# Designing a minibinder against a DUF4783 protein

The target is a DUF4783 domain-containing protein from Bacteroidota.

Target sequence: MKVIQTKNISKMKNFKLKLTILFLSLFAFAPTTFAQIPDEIVLSIQNGNHEVLASYFNQNVELVVQTHDDVFSKSQAQQIVAEFFKANKPKQFTIIHQGGKDGARYAIGSLVTNTGTFRVYFLLKNNNDNSYIHQLRIEKQG

Starting binder, the first template: SSSREERRRRRAERFREKLREFLKENPDKPAARALLRRVEEVLSSPSPEASVTALVIEEIEKGGAGDDEEADDLFLLGIDD

Modelled complex:
Amino acid sequence: MKVIQTKNISKMKNFKLKLTILFLSLFAFAPTTFAQIPDEIVLSIQNGNHEVLASYFNQNVELVVQTHDDVFSKSQAQQIVAEFFKANKPKQFTIIHQGGKDGARYAIGSLVTNTGTFRVYFLLKNNNDNSYIHQLRIEKQG
Amino acid sequence: SSSREERRRRRAERFREKLREFLKENPDKPAARALLRRVEEVLSSPSPEASVTALVIEEIEKGGAGDDEEADDLFLLGIDD
């Protein structure tokens, strides 16, 4: 009977389609690799490398460092951070807490320097496949 | 200094509103409730000393969020965008 043959063929096509949809669904629901905090940021702070750290700055950065508390351009922020590292030479930097959601990542760390210990906070936001620092806060622990 | 103080106050007011809305949808969040109380204290002061970001960092460091998801939620609420 052609009706029975057509029904069996339709079931086989639906089975392949269901497997294809299931396979695509698995790829569609595969965990997206969340943006990690680049090791280069952590190392730049630990080493006082203001040039590398500033290469991650957004065009405008909310910066709280020493007496500065404002939104600065990338180049102004680099100059301020360079002055900070010159005055407070890093010895050790340790991430205490990190997290993030919805394309933003943050970290809170402890920076030991020759003048004392500082709390460091930074906020990364994704832009396409790159992450940029939008906020940096360095405050004396007290 | 006057514009910095005004910016901090406006940010704290927005954060208070975000916290209130968050707590309507998430009533069993003690860290968020503690942060709301602290923000209200800052706003009642004639010269607010702590920024929203500093308050959030301190709460996360104390482990008052209870879990990583609450900490991330509090952090996202504190972003002034």
């Amino acid at each position: 009977m052609k009706v029975i043959q057509t029904k069996n063929i339709s079931k086989m096509k639906n089975f392949k389609l269901k497997l294809t949809i299931l396979f695509l669904s698995l790829f569609a629901f595969a965990p997206t690799t969340f943006a990690q905090i680049p090791d280069e940021i952590v190392l730049s702070i630990q080493n006082g490398n203001h040039e590398v750290l500033a290469s991650y700055f957004n065009q405008n950065v909310e910066l709280v460092v020493q007496t500065h508390d404002d939104v600065f351009s990338k180049s102004q922020a680099q100059q301020i951070v360079a002055e900070f590292f010159k005055a407070n030479k890093p010895k050790q930097f340790t991430i205490i807490h990190q997290g993030g959601k919805d394309g933003a990542r943050y970290a809170i760390g402890s920076l030991v320097t020759n003048t004392g210990t500082f709390r460091v906070y930074f906020l990364l936001k994704n832009n396409n496949d790159n992450s940029y620092i939008h906020q940096l806060r360095i405050e004396k622990q007290g | 200094s006057s514009s910095r103080e005004e910016r901090r106050r406006r940010r704290a007011e927005r954060f208070r509103e975000k916290l209130r809305e968050f707590l309507k949808e998430n009533p069993d969040k003690p860290a968020a409730r503690a942060l709301l109380r602290r923000v209200e204290e800052v706003l009642s002061s004639p010269s607010p000393e702590a920024s929203v970001t500093a308050l959030v960092i301190e709460e996360i460091e104390k482990g008052g969020a209870g879990d990583d998801e609450e900490a991330d939620d509090l952090f996202l609420l504190g972003i002034d965008d």

Every structure and every effect on binding described here is a computed prediction, not a measurement.

## Mutant 1: p.Thr53Arg + p.Ile57Leu + p.Asp72Glu

On binder helix 3, Thr53 rests against target Tyr121 and Arg137, and Ile57 against target Arg119 and Tyr121. Asp72, on binder helix 4, hydrogen-bonds to target Tyr106 and the Gly100 backbone. According to the structural model, these mutations greatly decrease binding, so the template stays. No reliable pose emerges, though an arginine beside target Arg137 may be repelled.

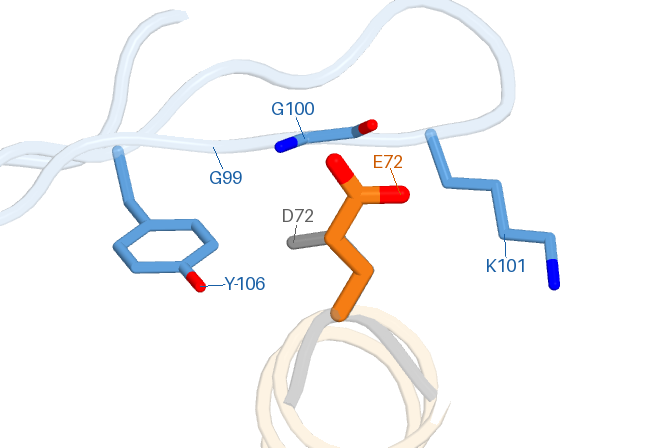
p.Asp72Glu overlaid on the template's pose near target Gly100 and Tyr106, with the old side chain gray, the new orange and target residues blue. Here and below, any dashes link polar atoms that lie close in one sampled model; the text counts only contacts that most of the models share.

## Mutant 2: p.Arg11Lys + p.Thr53Asp

Arg11, on binder helix 1, forms a salt bridge with target Glu62, while binder Thr53 meets target Tyr121 and Arg137. The mutations are predicted to render the binder about as potent as before, and are not kept. Lys11 preserves the bridge. Asp53 pairs with target Arg137 but approaches negative Glu62, so attraction and repulsion may cancel.

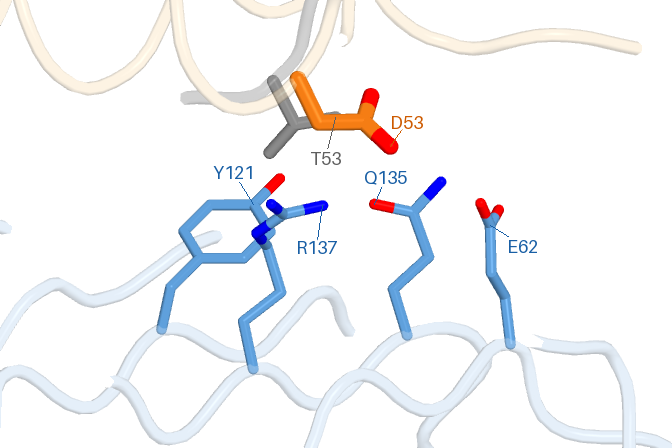
p.Thr53Asp among target Glu62, Tyr121 and Arg137.

## Mutant 3: p.Ser51Thr + p.Glu61Gln + p.Glu69Gln

Binder loop residue Ser51 hydrogen-bonds to target Arg137, Glu61 pairs with target Arg119, and Glu69 grazes target Lys101. This variant is expected to bind on par with the template, which remains. Thr51 and Gln61 hydrogen-bond to the same arginines, and Gln61 also reaches target Ile108, perhaps offsetting the lost salt bridge.

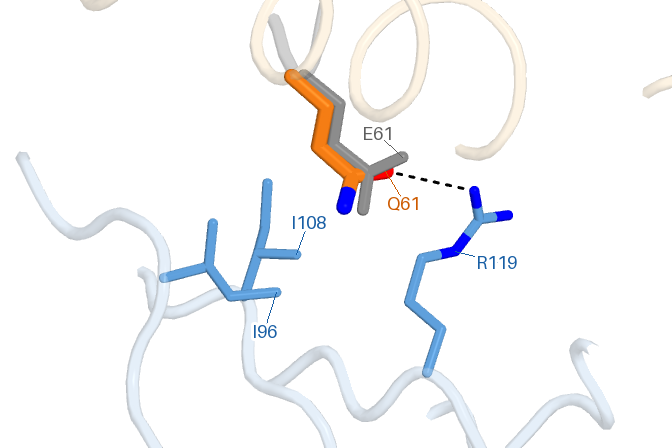
p.Glu61Gln beside target Ile108 and Arg119.

## Mutant 4: p.Ser51Tyr + p.Asp72Glu

Binder Ser51 hydrogen-bonds to target Arg137, and Asp72 to target Gly100 and Tyr106. The mutations make predicted binding weaker and are dropped. Tyr51 reaches target Val64, Asp69 and Arg137, but Glu72 loses the aspartate's hydrogen bonds. Its extra methylene may misplace the carboxylate, although the tyrosine could also contribute.

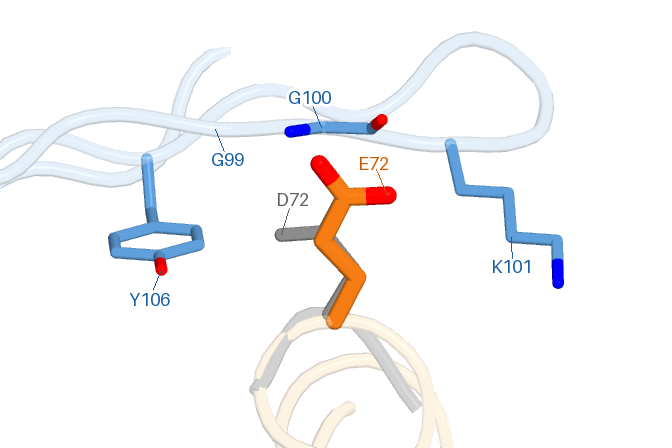
p.Asp72Glu near target Gly99, Gly100 and Tyr106.

## Mutant 5: p.Arg4Asp + p.Ile60Leu + p.Glu61Lys

Binder Arg4 touches target Asp69, Ile60 lies on target His97 and Tyr106, and Glu61 pairs with target Arg119. In the structural model, binding decreases sharply, and the template stands. The binder cannot be placed confidently. Both charge reversals would bring like charges together, a plausible cause.

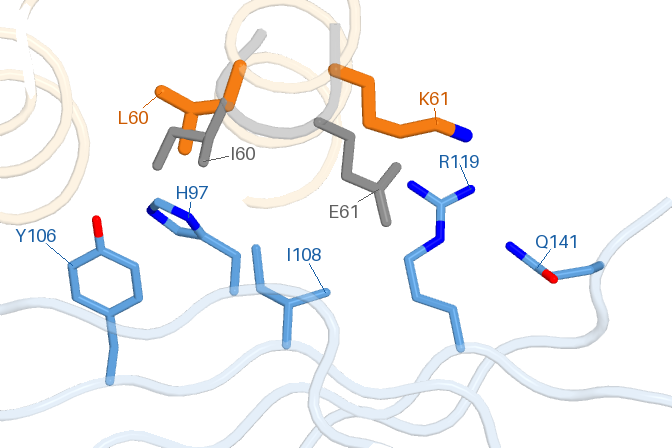
p.Ile60Leu + p.Glu61Lys with target His97, Tyr106 and Arg119.

## Mutant 6: p.Glu61Ile + p.Asp72Asn + p.Phe75Leu

Binder Glu61 pairs with target Arg119, Asp72 bonds to target Gly100 and Tyr106, and Phe75 covers target Tyr106, Tyr121 and Leu123. The mutations are expected to render the binder more potent, and this becomes the template.

Ile61 lies against target Ile108 and Arg119, Asn72 keeps the aspartate's hydrogen bonds, and Leu75 retains the target tyrosines. Nonpolar contact with target Ile108 may help, but no mutation can be credited alone.

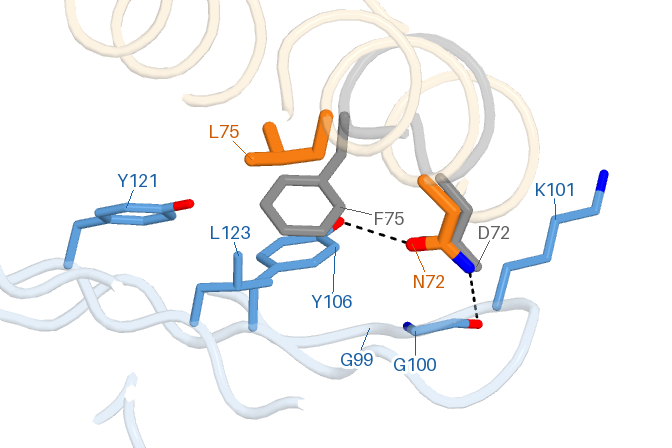
p.Asp72Asn + p.Phe75Leu with target Gly100, Tyr106 and Tyr121.

## Mutant 7: p.Thr53Ser + p.Ile79Val

Binder Thr53 touches target Tyr121, and loop residue Ile79 touches target Leu123. This variant is predicted to bind more weakly than the template, and is set aside. Ser53 trades the tyrosine contact for a hydrogen bond to target Arg137, while Val79 still reaches target Leu123. Each side chain loses a carbon, possibly loosening the fit.

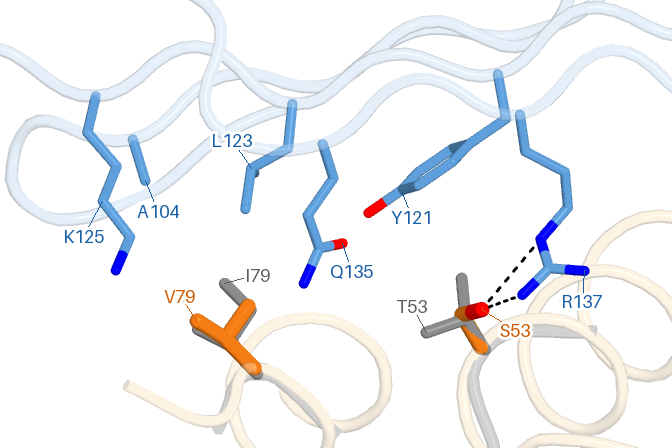
p.Thr53Ser + p.Ile79Val with target Tyr121, Leu123 and Arg137.

## Mutant 8: p.Ile60Asn + p.Ala71Phe

Binder Ile60 sits against target His97 and Ile108, while Ala71 brushes target His97 and Tyr106. The mutations make computed binding weaker and are discarded. Asn60 keeps its partners and hydrogen-bonds to target His97, but Phe71 finds no lasting partner. Binder Asn72, Asp73 and Leu75 all lose contacts, suggesting that helix 4 is disturbed.

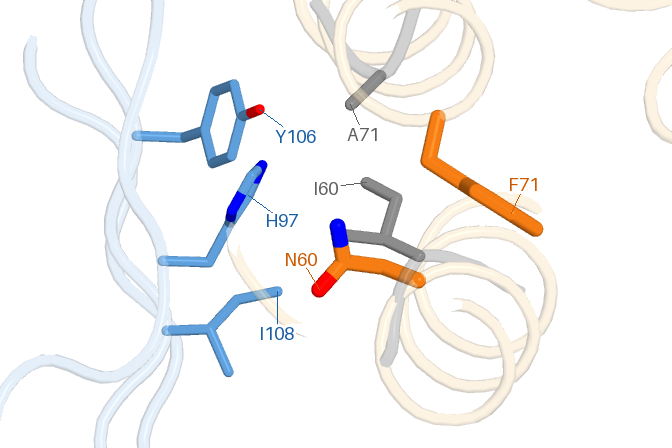
p.Ile60Asn + p.Ala71Phe near target His97, Tyr106 and Ile108.

## Mutant 9: p.Ile61Glu + p.Asn72Glu + p.Leu76Asp

Binder Ile61 meets target Ile108 and Arg119, Asn72 bonds to target Gly100 and Tyr106, and Leu76 touches target Lys101. According to the model, the mutations leave binding essentially unaffected, so the template stays.

Glu61 regains its bridge to target Arg119, and Asp76 and the Glu72 backbone hydrogen-bond to target Tyr106. Binder Arg7 and Asp73 lose their salt bridges, perhaps balancing these gains.

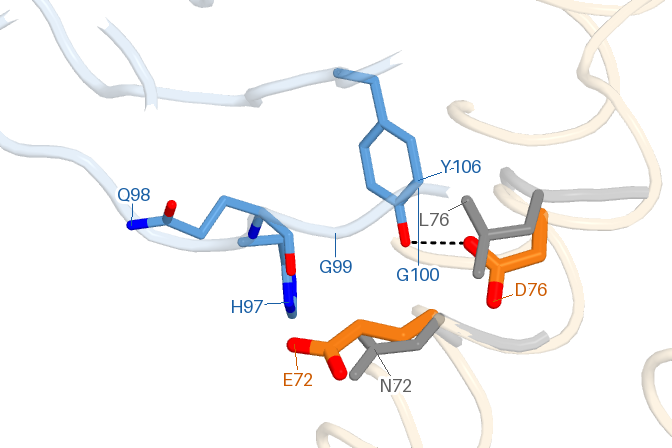
p.Asn72Glu + p.Leu76Asp near target Gly100 and Tyr106, with the template overlaid on the new pose.

## Mutant 10: p.Arg4Leu + p.Arg8Met + p.Ile60Met

Binder Arg4 and Arg8 both engage target Asp69, Arg8 through a salt bridge, and Ile60 meets target His97 and Ile108. The mutations are predicted to render the binder far less potent, and are rejected. No dependable pose shows why, but neutral side chains cannot replace the arginines' attraction to an aspartate.

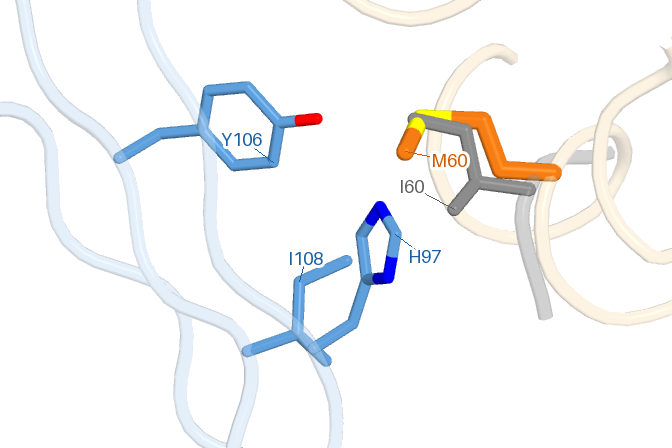
p.Ile60Met with target His97, Tyr106 and Ile108.

## Mutant 11: p.Arg7Phe + p.Ile61His

Binder Arg7 pairs with target Asp70, and Ile61 rests on target Ile108 and Arg119. This variant is predicted to show much weaker binding than the template, which is retained. His61 keeps those partners and hydrogen-bonds to target Arg119, whereas Phe7 makes no stable contact. Binder Arg4, Asn72 and Asp73 also lose contacts, so removing the salt bridge may unsettle the wider interface.

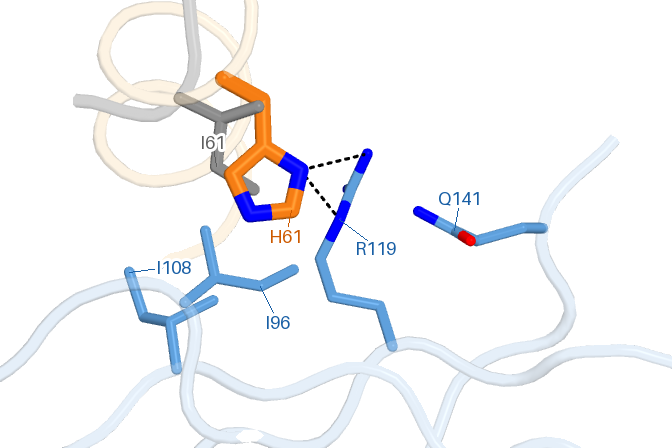
p.Ile61His beside target Ile108 and Arg119.

## Mutant 12: p.Arg8Gln + p.Ile57Leu

Binder Arg8 bridges to target Asp69, and Ile57 contacts target Ile108 and Tyr121. The mutations make modelled binding much weaker and are not adopted. Gln8 only skims target Asp69, while Leu57 keeps the isoleucine's partners. The lost salt bridge is a likely cause, but Leu57 also appears in mutant 1, so its shape may matter too.

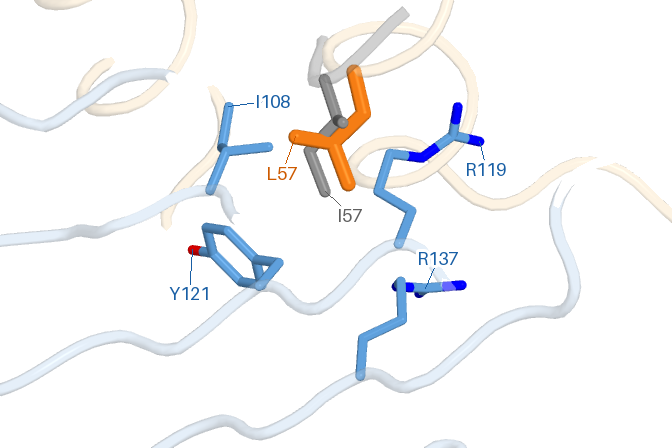
p.Ile57Leu beside target Ile108 and Tyr121.

## Mutant 13: p.Ile60Phe + p.Ala71Met

Binder Ile60 contacts target His97 and Ile108, and Ala71 lightly touches target His97 and Tyr106. The structural model indicates decreased binding, leaving the template in place. Both new side chains settle on target His97, while binder positions 60 and 61 lose target Ile108 and Leu75 loses target Tyr121. The added bulk may prop the helices away.

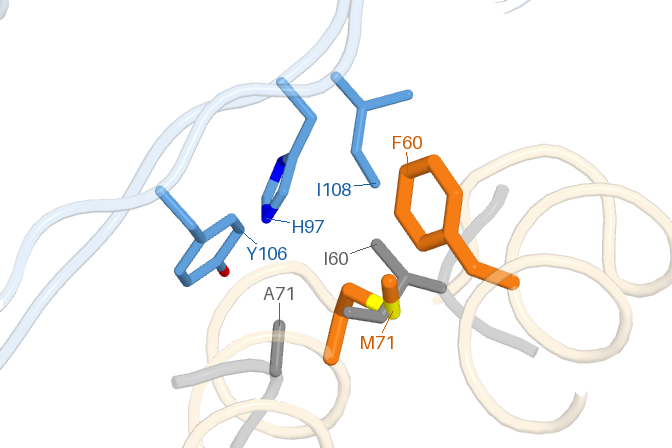
p.Ile60Phe + p.Ala71Met near target His97, Tyr106 and Ile108.

## Mutant 14: p.Thr53Ser + p.Ile57Trp + p.Ile61Glu

Along binder helix 3, Thr53 touches target Tyr121, Ile57 target Ile108 and Tyr121, and Ile61 target Ile108 and Arg119. The mutations are predicted to render the binder more potent, giving a new template.

The pose shifts. Trp57 spreads across target Tyr106, Ile108, Tyr121 and Phe122 and hydrogen-bonds to target Gln135. Ser53 bonds to target Glu62 and Arg137, and Glu61 to target Arg119 and Tyr121. Tryptophan's broad ring and polar NH probably suit this aromatic surface. Ser53 and Glu61 bring no evident gain in mutants 7 and 9, but may cooperate here.

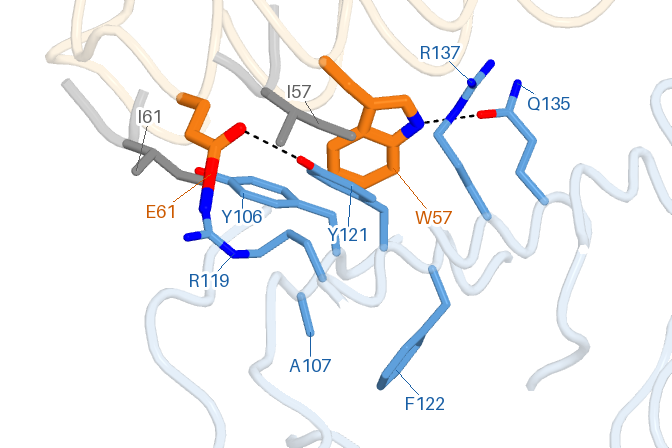
p.Ile57Trp + p.Ile61Glu among target Tyr106, Arg119, Tyr121 and Gln135.

## Mutant 15: p.Ile60Met + p.Asn72Phe

Binder Ile60 now just grazes target Tyr106, and Asn72 lies against target Gly100 and Ala104. This variant is expected to bind more weakly than the template, and is dropped. Met60 rests on target Tyr106, and Phe72 adds target Lys101, Arg105 and Tyr106. However, binder Asp68 loses target Gly99 and Tyr106, and Arg4 loses its bridge to target Asp69. The new packing may displace more useful interactions.

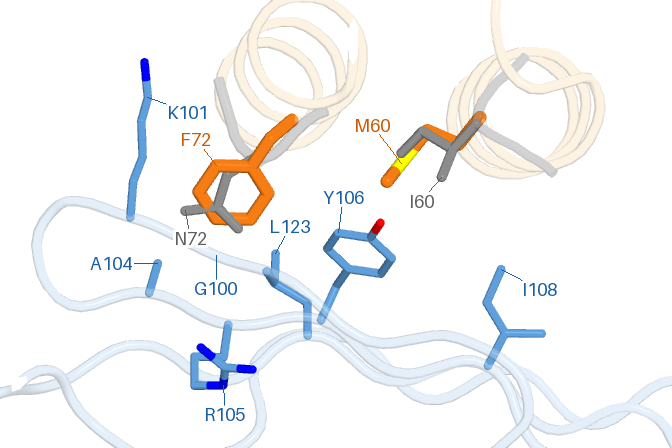
p.Ile60Met + p.Asn72Phe near target Lys101, Ala104 and Tyr106.

## Mutant 16: p.Glu61Gln + p.Asp68Leu + p.Leu76Glu

Binder Glu61 pairs with target Arg119, Asp68 hydrogen-bonds to target Tyr106, and Leu76 touches target Ala104 and Lys125. The mutations make predicted binding far weaker, so the template stays. Gln61 keeps target Tyr121 but loses the salt bridge, Leu68 retains only target Gly99, and Glu76 hardly reaches the target. Gln61 is tolerated in mutant 3, so the cost may reflect the shifted pose or the other losses.

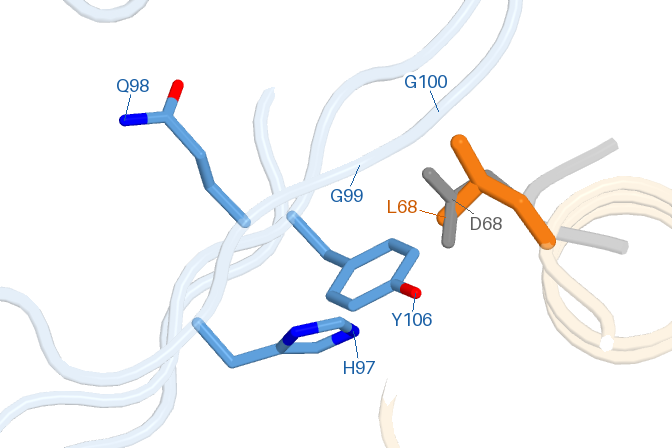
p.Asp68Leu near target Gly99 and Tyr106.

## Mutant 17: p.Ala54Ile + p.Asn72Met

Binder Ala54 scarcely reaches target Arg137, while Asn72 contacts target Gly100 and Ala104. According to the structural model, the mutations increase binding, and both enter the template.

Ile54 lies against target Val64 and Arg137, and Met72 extends to target Lys101, Arg105, Tyr106 and Leu123. Both plausibly fill spare space. Unlike in mutant 15, binder Asp68 keeps its contacts, perhaps because flexible methionine fits more easily than a rigid ring.

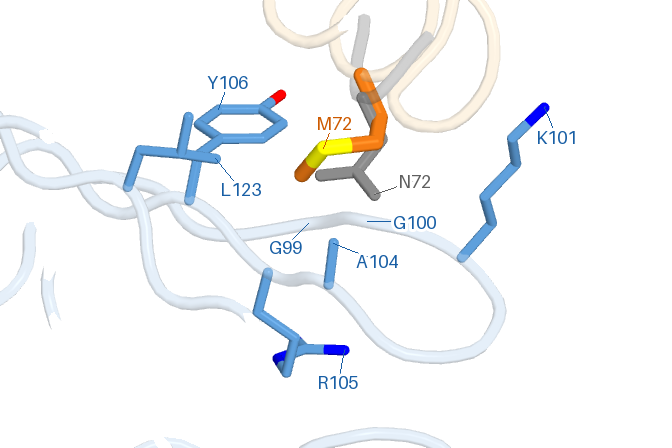
p.Asn72Met among target Lys101, Ala104, Tyr106 and Leu123.

## Mutant 18: p.Glu13Leu + p.Gly64Ala

Neither Glu13, on binder helix 1, nor Gly64, in a binder loop, has a lasting target contact. The mutations are expected to render the binder more potent, and both are kept. The new residues also lack steady partners. Binder Arg11 gains target Val71 and Leu76 loses target Lys125, which does not clearly explain the result. Alanine might stiffen the loop.

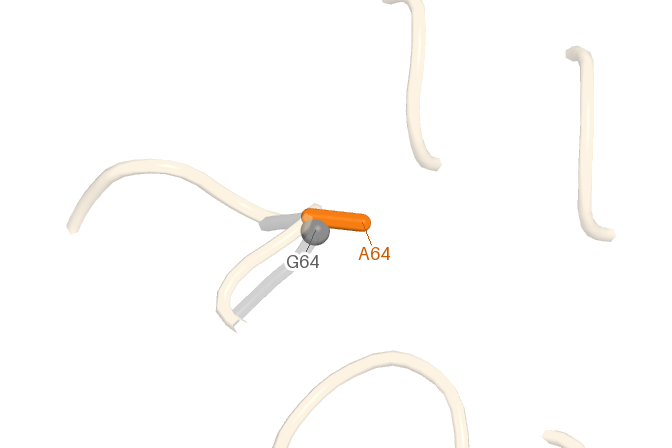
p.Gly64Ala, with no target residue near enough to draw.

## What this target wants from a binder

Mutant 18 is the best design overall, with a confidently modelled interface and far stronger predicted binding than the starting binder.

Final sequence: SSSREERRRRRALRFREKLREFLKENPDKPAARALLRRVEEVLSSPSPEASVSILVWEEIEKGAAGDDEEAMDLLLLGIDD

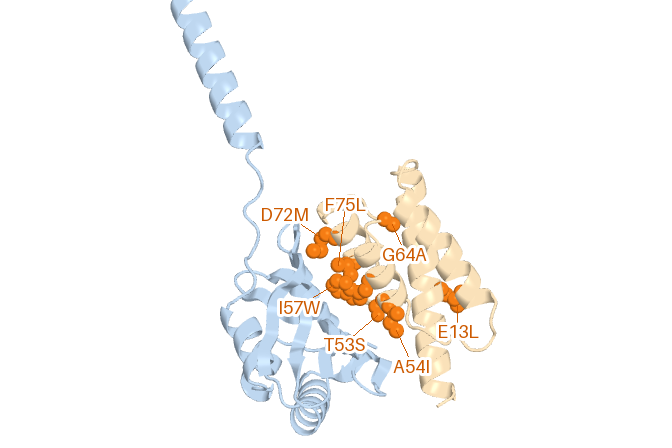
The final complex, with the target pale blue, the binder pale orange and side chains that differ from the start as orange spheres.

The predictions favor a nonpolar center laid across the target's strands. Binder position 57 suits a tryptophan over target Tyr106, Ile108 and Tyr121. Around it sit aliphatic side chains: Ile54 by target Val64, flexible Met72 and Leu75 by target Tyr106 and Leu123, and Ile79 by target Leu123.

At the edges, they favor complementary polar groups. Binder Arg7, Arg8 and Arg11 face target Asp69 and Asp70, binder Glu61 faces target Arg119, and binder Glu69 and Asp73 face target Lys101. Binder Asp68 hydrogen-bonds to target His97 and Tyr106.

The predictions disfavor stripping positive charge from binder helix 1, placing it at positions 53 or 61 beside the target's arginines, putting leucine at 57, or replacing Ile60. Because every mutant combines mutations, each preference remains an inference.